# Mutating a minibinder against phosphoribosyl-dephospho-CoA transferase

The target is phosphoribosyl-dephospho-CoA transferase from Thiomonas sp. X19, possibly a single domain of it.

Target sequence: MPAIQALAAVERAWSAWPGLRWGPGGSVGFELASGLASVGNDSDLDLVVLLDRAIPRSEAHTLWKQLPHQGPARMDVQLQTPAGAVALSEYAMGAGSVMLRSANGARLTRDPWAEAPRAEVA

The site spans a helix carrying target I4, L7, A8 and E11, a strand through W22, G23 and P24, a helical stretch from G29 to S34, and strand residues V48, L50 and Q80. The 69-residue binder meets it mainly with helix 1, supported by helix 2.

Starting binder: SEMQRVMFRIFLFQALYLQRQIARGRLTREEAIKYARAFISNVENNPNVTPRGRRFLLRLLRRILRRAQ

Predicted starting complex, target first:
């Protein structure tokens, strides 16, 4: 299964980060955890990193560089911050604004860590 | 084994993610219960989960289930 192979590669690549809370998000992650019939052959793997505190862009760059960027499945990686989600690639590679996505929409920010945490209403 | 580590990561992350989604108000009570129960059943029955990993995951998931009820 391509998703399992991709996760194994990420596990190896990020082995030096034992406290990093990451894993498969989206429908693929849910289906794997619930035991539903797995694997659209063409499903992208969504990786999520849960972050409660700021990391520097330089650490994000290290995480991004360590990932296996070769393989059959594309990997989209998001950092989930208190204010919303930011693409790892944007945060790691850019020096300017990044798109911060929350339940209330998307906004540009120069520093996702300076944004107020968003209250979520069910 | 590599499969055991991967399966543990999948279950652990999804449990933590479920907990986060509940705390953020993103799930109804019924959805939270349904998902926690599905994860518990899969953890109980998955041959690629070590006994130690299974005990840890079930403790976490059962706590999530209790709080959702």
């Amino acid at each position: 299964m391509p998703a399992i192979q991709a996760l194994a590669a990420v596990e190896r690549a990020w082995s030096a980060w034992p406290g990093l809370r990451w894993g498969p998000g989206g429908s693929v992650g849910f289906e794997l955890a619930s035991g539903l019939a797995s694997v659209g052959n063409d499903s992208d793997l969504d990786l999520v990193v849960l972050l409660d505190r700021a990391i520097p862009r330089s650490e994000a760059h290290t995480l991004w560089k360590q990932l296996p960027h070769q393989g059959p499945a594309r990997m989209d990686v998001q950092l989930q911050t208190p204010a919303g989600a930011v693409a790892l690639s944007e945060y790691a590679m850019g020096a300017g604004s990044v798109m911060l996505r929350s339940a209330n929409g998307a906004r540009l920010t120069r520093d996702p860590w300076a944004e107020a945490p968003r209250a979520e209403v069910a | 084994s590599e499969m055991q580590r991967v399966m543990f990561r999948i279950f652990l992350f999804q449990a933590l993610y479920l907990q986060r989604q509940i705390a953020r108000g993103r799930l109804t009570r019924e959805e939270a219960i349904k998902y926690a129960r599905a994860f518990i059943s899969n953890v109980e029955n998955n041959p690629n989960v070590t006994p130690r990993g299974r005990r840890f995951l079930l403790r976490l998931l059962r706590r999530i289930l209790r709080r959702a009820q």

The structures are predictions, and every binding outcome is inferred from them without any measurement. Each step mutates the reference, the best design so far. Mutations always refer to the binder, and target residues are labelled as such.

## Step 1: R20Q and F39M

R20, on helix 1, lies against target L50 and hydrogen-bonds to Q80. F39, on helix 2, rests on target F30, A33 and S34.

The predicted binding call for this pair is a loss, and the reference stays. Q20 only grazes its former partners, and M39 keeps just target A33. Thinner packing at either position could be responsible.

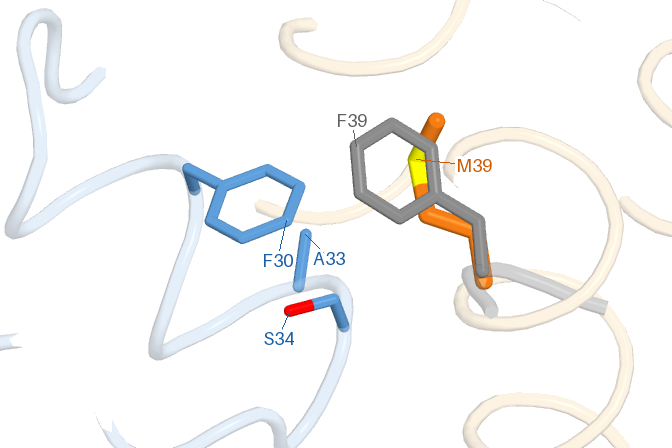
F39M beside target F30, A33 and S34, with the old side chain gray, the new one orange and target residues blue. Only one of the repeated predictions is pictured each time, with dashes for its possible hydrogen bonds; a bond that most other predictions lack is treated as absent in the text.

## Step 2: R9K and Y17Q

Both sit on helix 1. R9 forms a salt bridge with target E11, lies on W22 and hydrogen-bonds to its backbone. Y17 brushes target L50 and Q80.

Predicted affinity decreases relative to the reference. K9 keeps the salt bridge but lacks the backbone bond, Q17 finds no steady partner, and R20 slips off target L50. The tyrosine may support nearby packing, though the mutations cannot be separated here.

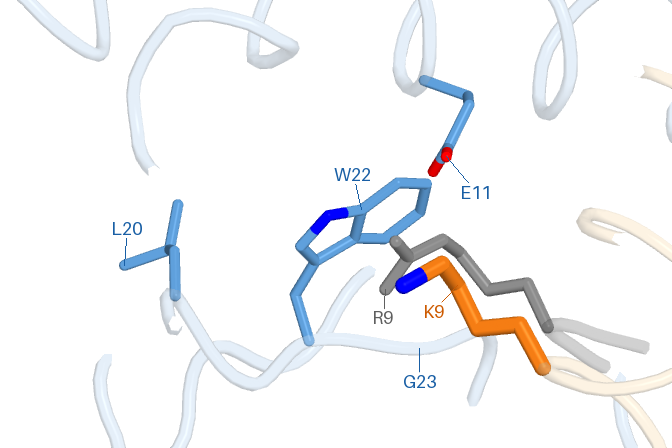
R9K with target E11, L20, W22 and G23.

## Step 3: E2W and R9L

E2, at the start of helix 1, touches target A8 and pairs with R12. R9 engages target E11 and W22.

The change badly hurts predicted binding, and no reliable bound arrangement emerges. Neither hydrophobic replacement can form a salt bridge, which may leave this end of the helix poorly anchored.

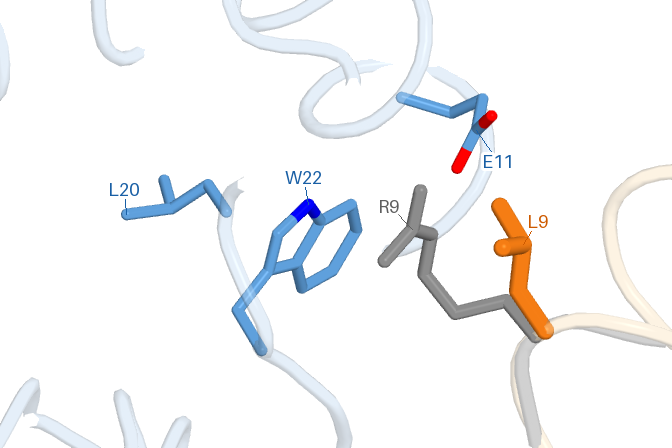
R9L laid onto the reference pose, with target E11, L20 and W22.

## Step 4: V6G and F13Y

On helix 1, V6 contacts target I4, L7 and A8, while F13 nestles among target W22, G23, P24, V48 and L50.

As far as modelled binding goes, the pair is strongly detrimental, and the binder cannot be placed with confidence. Glycine removes packing and tends to weaken helices, while tyrosine may push a hydroxyl into a snug, mostly nonpolar space.

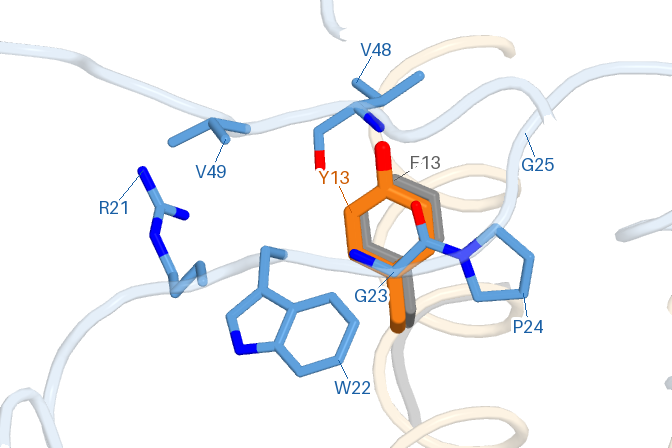
F13Y laid onto the reference pose, with target R21 to G25, V48 and V49.

## Step 5: R9K and R20F

R9 again starts out paired with target E11 and W22, and R20 with target L50 and Q80.

Predicted binding is higher, and both mutations enter the reference. K9 lies against target E11 and W22, and F20 covers target L50 and Q80. Nearby, Y17 reaches target V48, R24 bonds to the target T81 backbone, and R26 bonds to target Q80. Since R9K also appeared in a loss, the ring's broad nonpolar face is a plausible contributor, but it is not isolated.

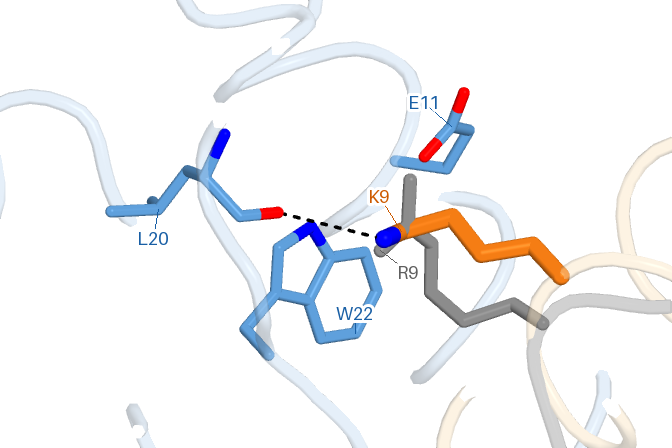
R9K with target E11, L20 and W22.

## Step 6: K9R and V49I

K9 lies against target E11 and W22. V49, in a binder loop, has no lasting target contact.

The computed binding call is a loss, so neither mutation is kept. R9 regains the salt bridge to target E11, and I49 stays out of contact. The contacts do not explain the decline.

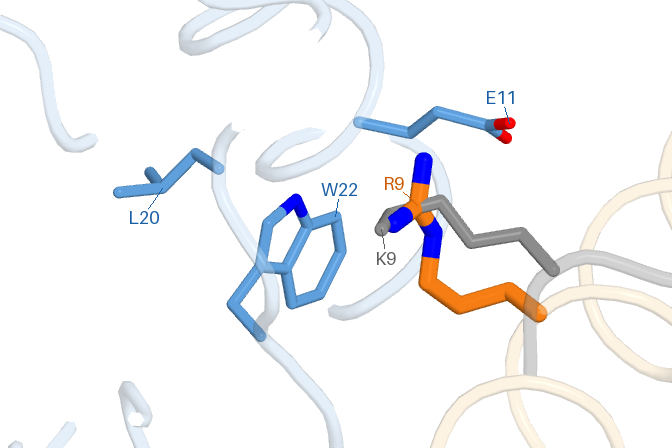
K9R with target E11, L20 and W22.

## Step 7: K9R and Y17R

K9 touches target E11 and W22, and Y17 now covers target V48 and L50.

Predicted affinity falls far below the reference. R9 recovers its salt bridge and backbone bond, but R17 only skims target G25 and G26, and F20 loses target L50 and Q80. The drop exceeds that of step 6, suggesting that Y17 and F20 work together on this nonpolar surface.

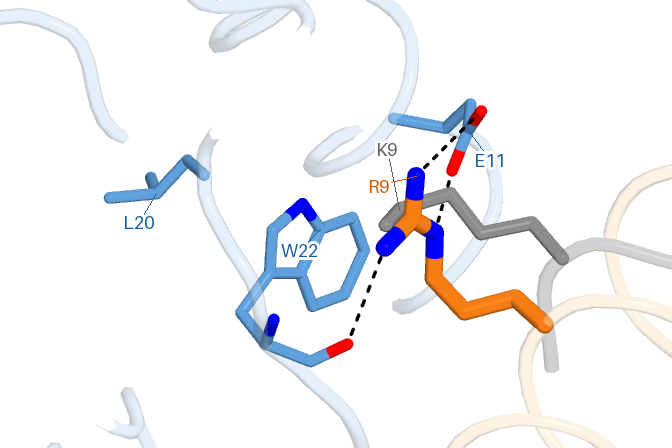
K9R shown against target E11, L20 and W22.

## Step 8: E2L and K9R

E2 forms a salt bridge with target R12, and K9 contacts target E11 and W22.

The change hurts predicted binding. L2 trades the salt bridge for packing on target I4 and A8, while R9 bonds to target E11 and the W22 backbone. Every return to arginine has accompanied a loss, hinting that lysine suits this background, although the contacts do not show why.

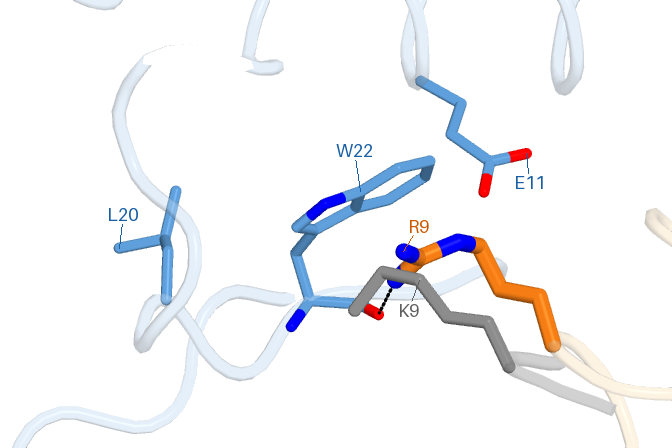
K9R alongside target E11, L20 and W22.

## Step 9: E2W and N42S

E2 pairs with target R12. N42, on helix 2, hydrogen-bonds to the backbone of target L32 and A33 and touches A33 and S34.

For modelled binding, this pair is highly detrimental. W2 lies on target I4 and A8, and the shorter S42 keeps the bond to target A33 but loses L32. That bond, the missing salt bridge or tryptophan's bulk could contribute. Both E2W variants fare very poorly.

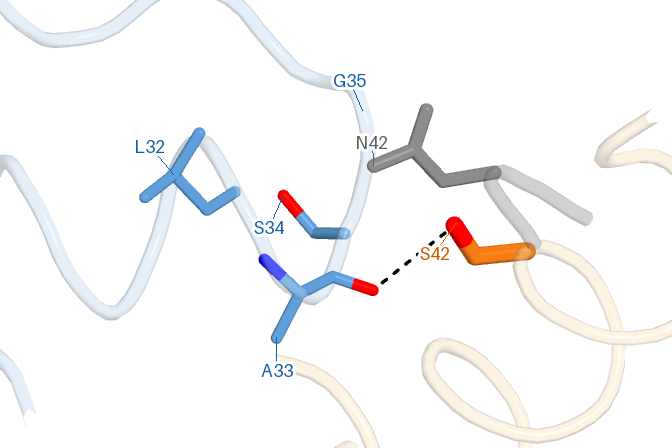
N42S with target L32, A33, S34 and G35.

## Step 10: I10V and F11V

Midway along helix 1, I10 contacts target L7 and L32, and F11 contacts target A33.

Predicted binding is higher, and both valines join the reference. V10 sits against target P24, L32 and A33, V11 retains target A33, and V6 picks up target I4 and L7. Smaller side chains may let the helix settle better. N42 loses its bond to target L32, so that bond seems dispensable.

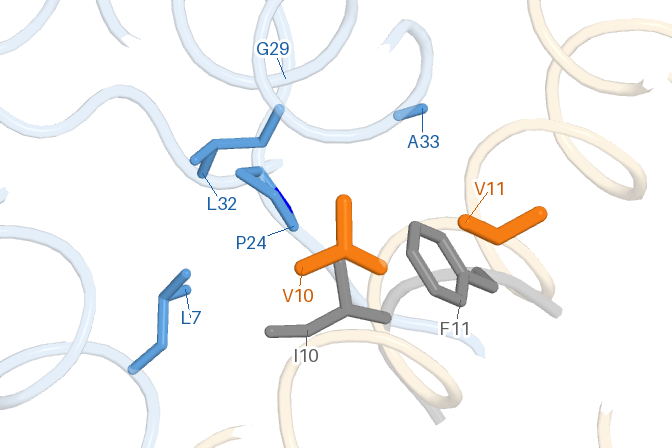
I10V and F11V with target L7, P24, G29, L32 and A33.

## Step 11: F13I and F20L

F13 contacts target R21 through P24, V48 and L50. F20 covers target L50 and Q80.

The predicted call is a large loss. I13 no longer reaches target P24 or V48, L20 misses target L50, and M3 and V6 leave target I4. Hydrophobicity alone appears insufficient, and these surfaces probably need the reach of a ring.

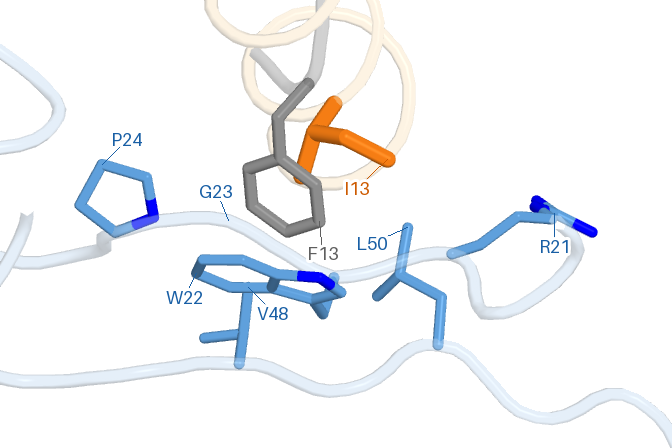
F13I with target R21, W22, G23, P24, V48 and L50.

## Step 12: M3V and Q14F

On helix 1, M3 touches target I4. Q14 hydrogen-bonds to the target P24 backbone and lies against G29 and A33.

Computed affinity decreases sharply relative to the reference. V3 loses steady contact, and F14 adds target F30 but cannot make the hydrogen bond. The added packing apparently fails to repay what is lost.

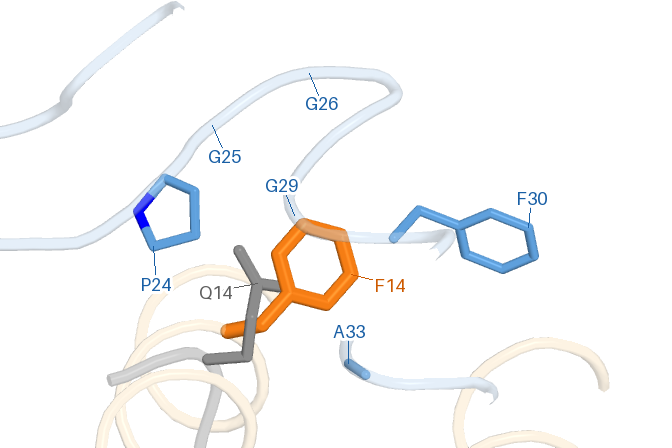
Q14F with target P24, G25, G26, G29, F30 and A33.

## Step 13: Q14G and N42R

Q14 bonds to the target P24 backbone. N42 bonds to the target A33 backbone and fits against A33, S34 and G35.

The change severely hurts predicted binding, leaving no trustworthy model of the complex. Glycine removes one polar anchor, and arginine may be too long to reproduce the other.

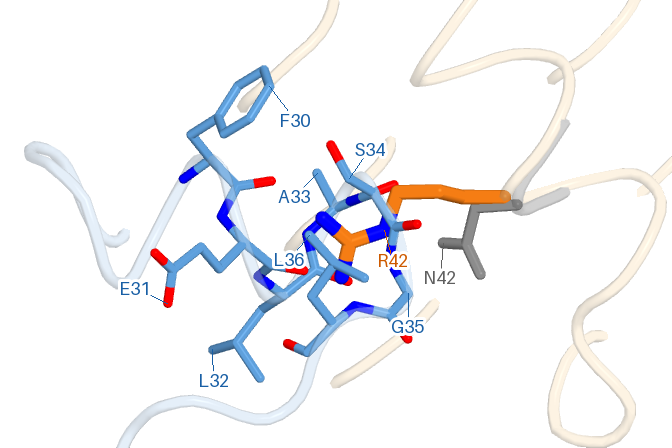
N42R laid onto the reference pose, with target F30 through L36.

## Step 14: R5A and G25A

R5, on helix 1, forms a salt bridge with target E11. Binder G25, in the loop after that helix, just brushes target E120.

As far as predicted binding goes, the pair is about neutral, and the reference stays. Neither alanine holds a steady contact. K9 now forms a salt bridge with target E11, possibly making up for R5.

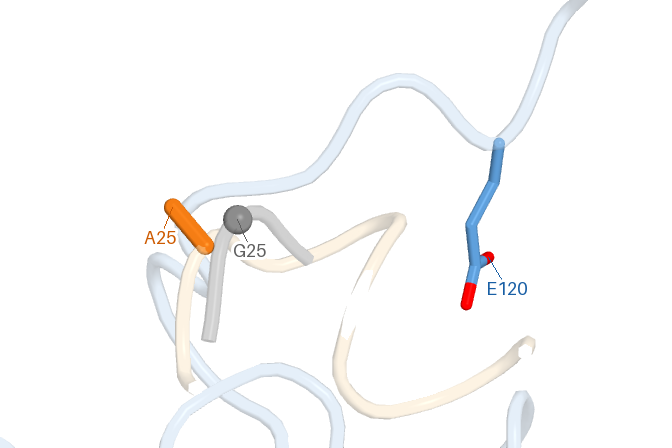
G25A with target E120.

## Step 15: E2L and G25R

E2 now touches target A8, while binder G25 has only its glancing contact with target E120.

Predicted binding is higher, and both mutations are carried forward. L2 rests on target I4. R25 lies on target A119 and makes a backbone-to-backbone hydrogen bond with V121, while Y17 and R26 gain bonds to target Q80 and the T81 backbone, respectively. The extended loop interface is a plausible cause, but E2L may contribute despite appearing in an earlier loss.

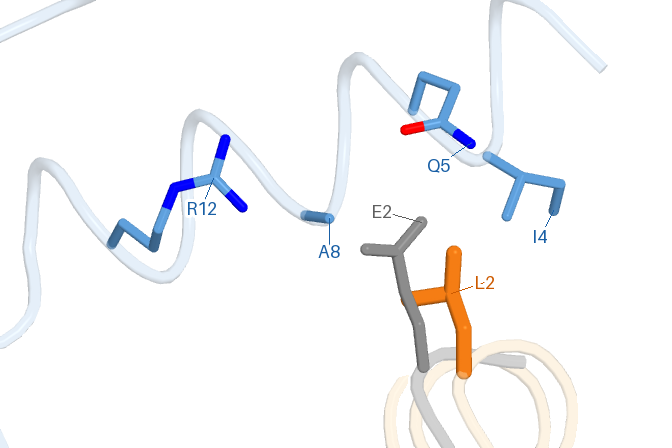
E2L with target I4, Q5, A8 and R12.

## Step 16: M3S and F39S

M3 contacts target I4, and F39 covers target F30 and A33.

The modelled call is a large loss, with no dependable placement of the binder. Small, polar serines likely strip nonpolar support from both helices, in line with the earlier losses involving M3V and F39M.

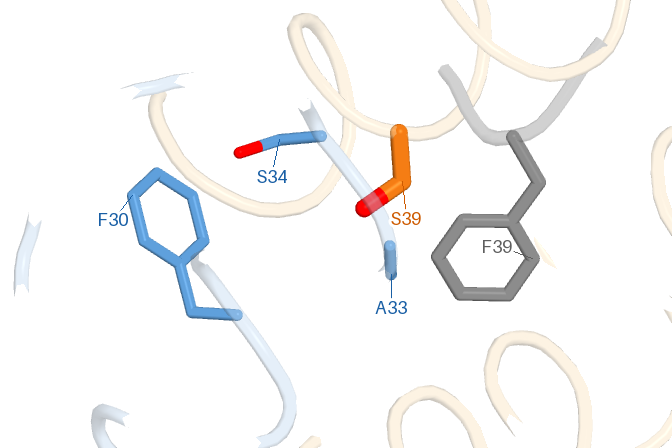
F39S with target F30, A33 and S34.

## Step 17: F20M and A38M

F20 spans target L50, Q80 and T81. A38, on helix 2, lightly touches target F30, A33 and S34.

Predicted affinity decreases relative to the reference. M20 keeps target L50 and Q80 but misses T81, and M38 reaches target F30. A flexible chain may cover this surface less well than a ring, though A38M could also carry a cost.

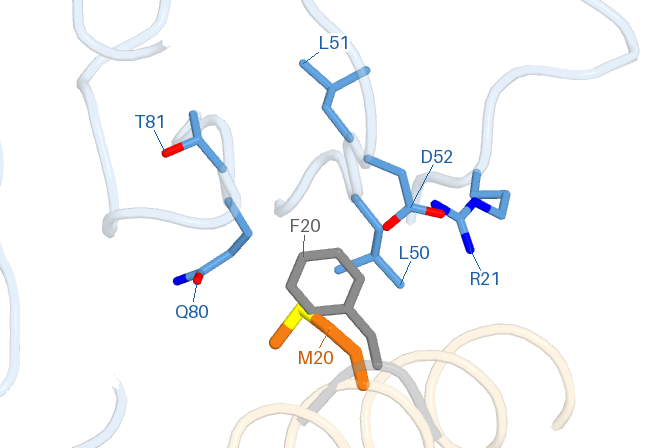
F20M with target R21, L50, L51, D52, Q80 and T81.

## Step 18: Q14G and F20R

Q14 holds the target P24 backbone and touches G29 and A33. F20 covers target L50, Q80 and T81.

The change hurts predicted binding. G14 makes only faint contact. R20 touches target L50, forms a salt bridge with D52 and bonds to Q80, but also brings its charge close to target R21. That repulsion, the missing ring or the lost Q14 bond could outweigh the new interactions.

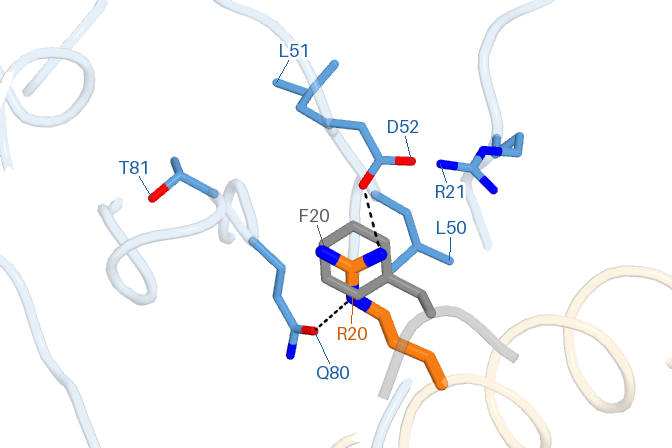
F20R with target R21, L50, L51, D52, Q80 and T81.

## The final design

The best design is the one from step 15, carrying E2L, R9K, I10V, F11V, R20F and G25R. It is predicted to bind far better than the start, with a confidently modelled interface.

Final binder: SLMQRVMFKVVLFQALYLQFQIARRRLTREEAIKYARAFISNVENNPNVTPRGRRFLLRLLRRILRRAQ

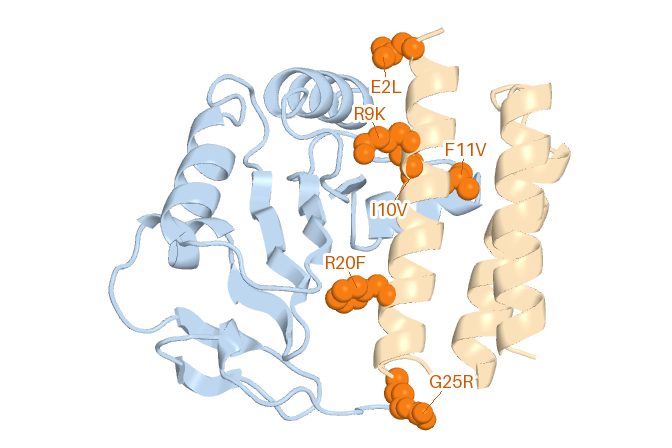
The final complex, with the target pale blue, the binder pale orange and side chains that differ from the start as orange spheres.

## What this target wants

Mutations came in pairs, so single-position preferences remain inferences. The predictions favor an aromatic face on helix 1: F13 against target W22 to P24, Y17 over target V48 and L50, and F20 across target L50, Q80 and T81. Beside it, they favor compact valines at binder positions 10 and 11, near target A33.

Nonpolar L2, M3 and V6 cover target I4, and F39 covers target F30 and A33. Q14 and N42 supply amides that bond to the backbone of target P24 and A33. Lysine is favored at position 9, with a positive side chain available for target E11. At the far end, R25 and R26 extend the interface to target A119, V121 and Q80 to P82.

The predictions disfavor replacing the aromatic residues, even F13 with tyrosine, as well as shrinking M3 or V6, placing tryptophan at position 2, and giving up either amide. Extra salt bridges alone are no sign of better predicted binding.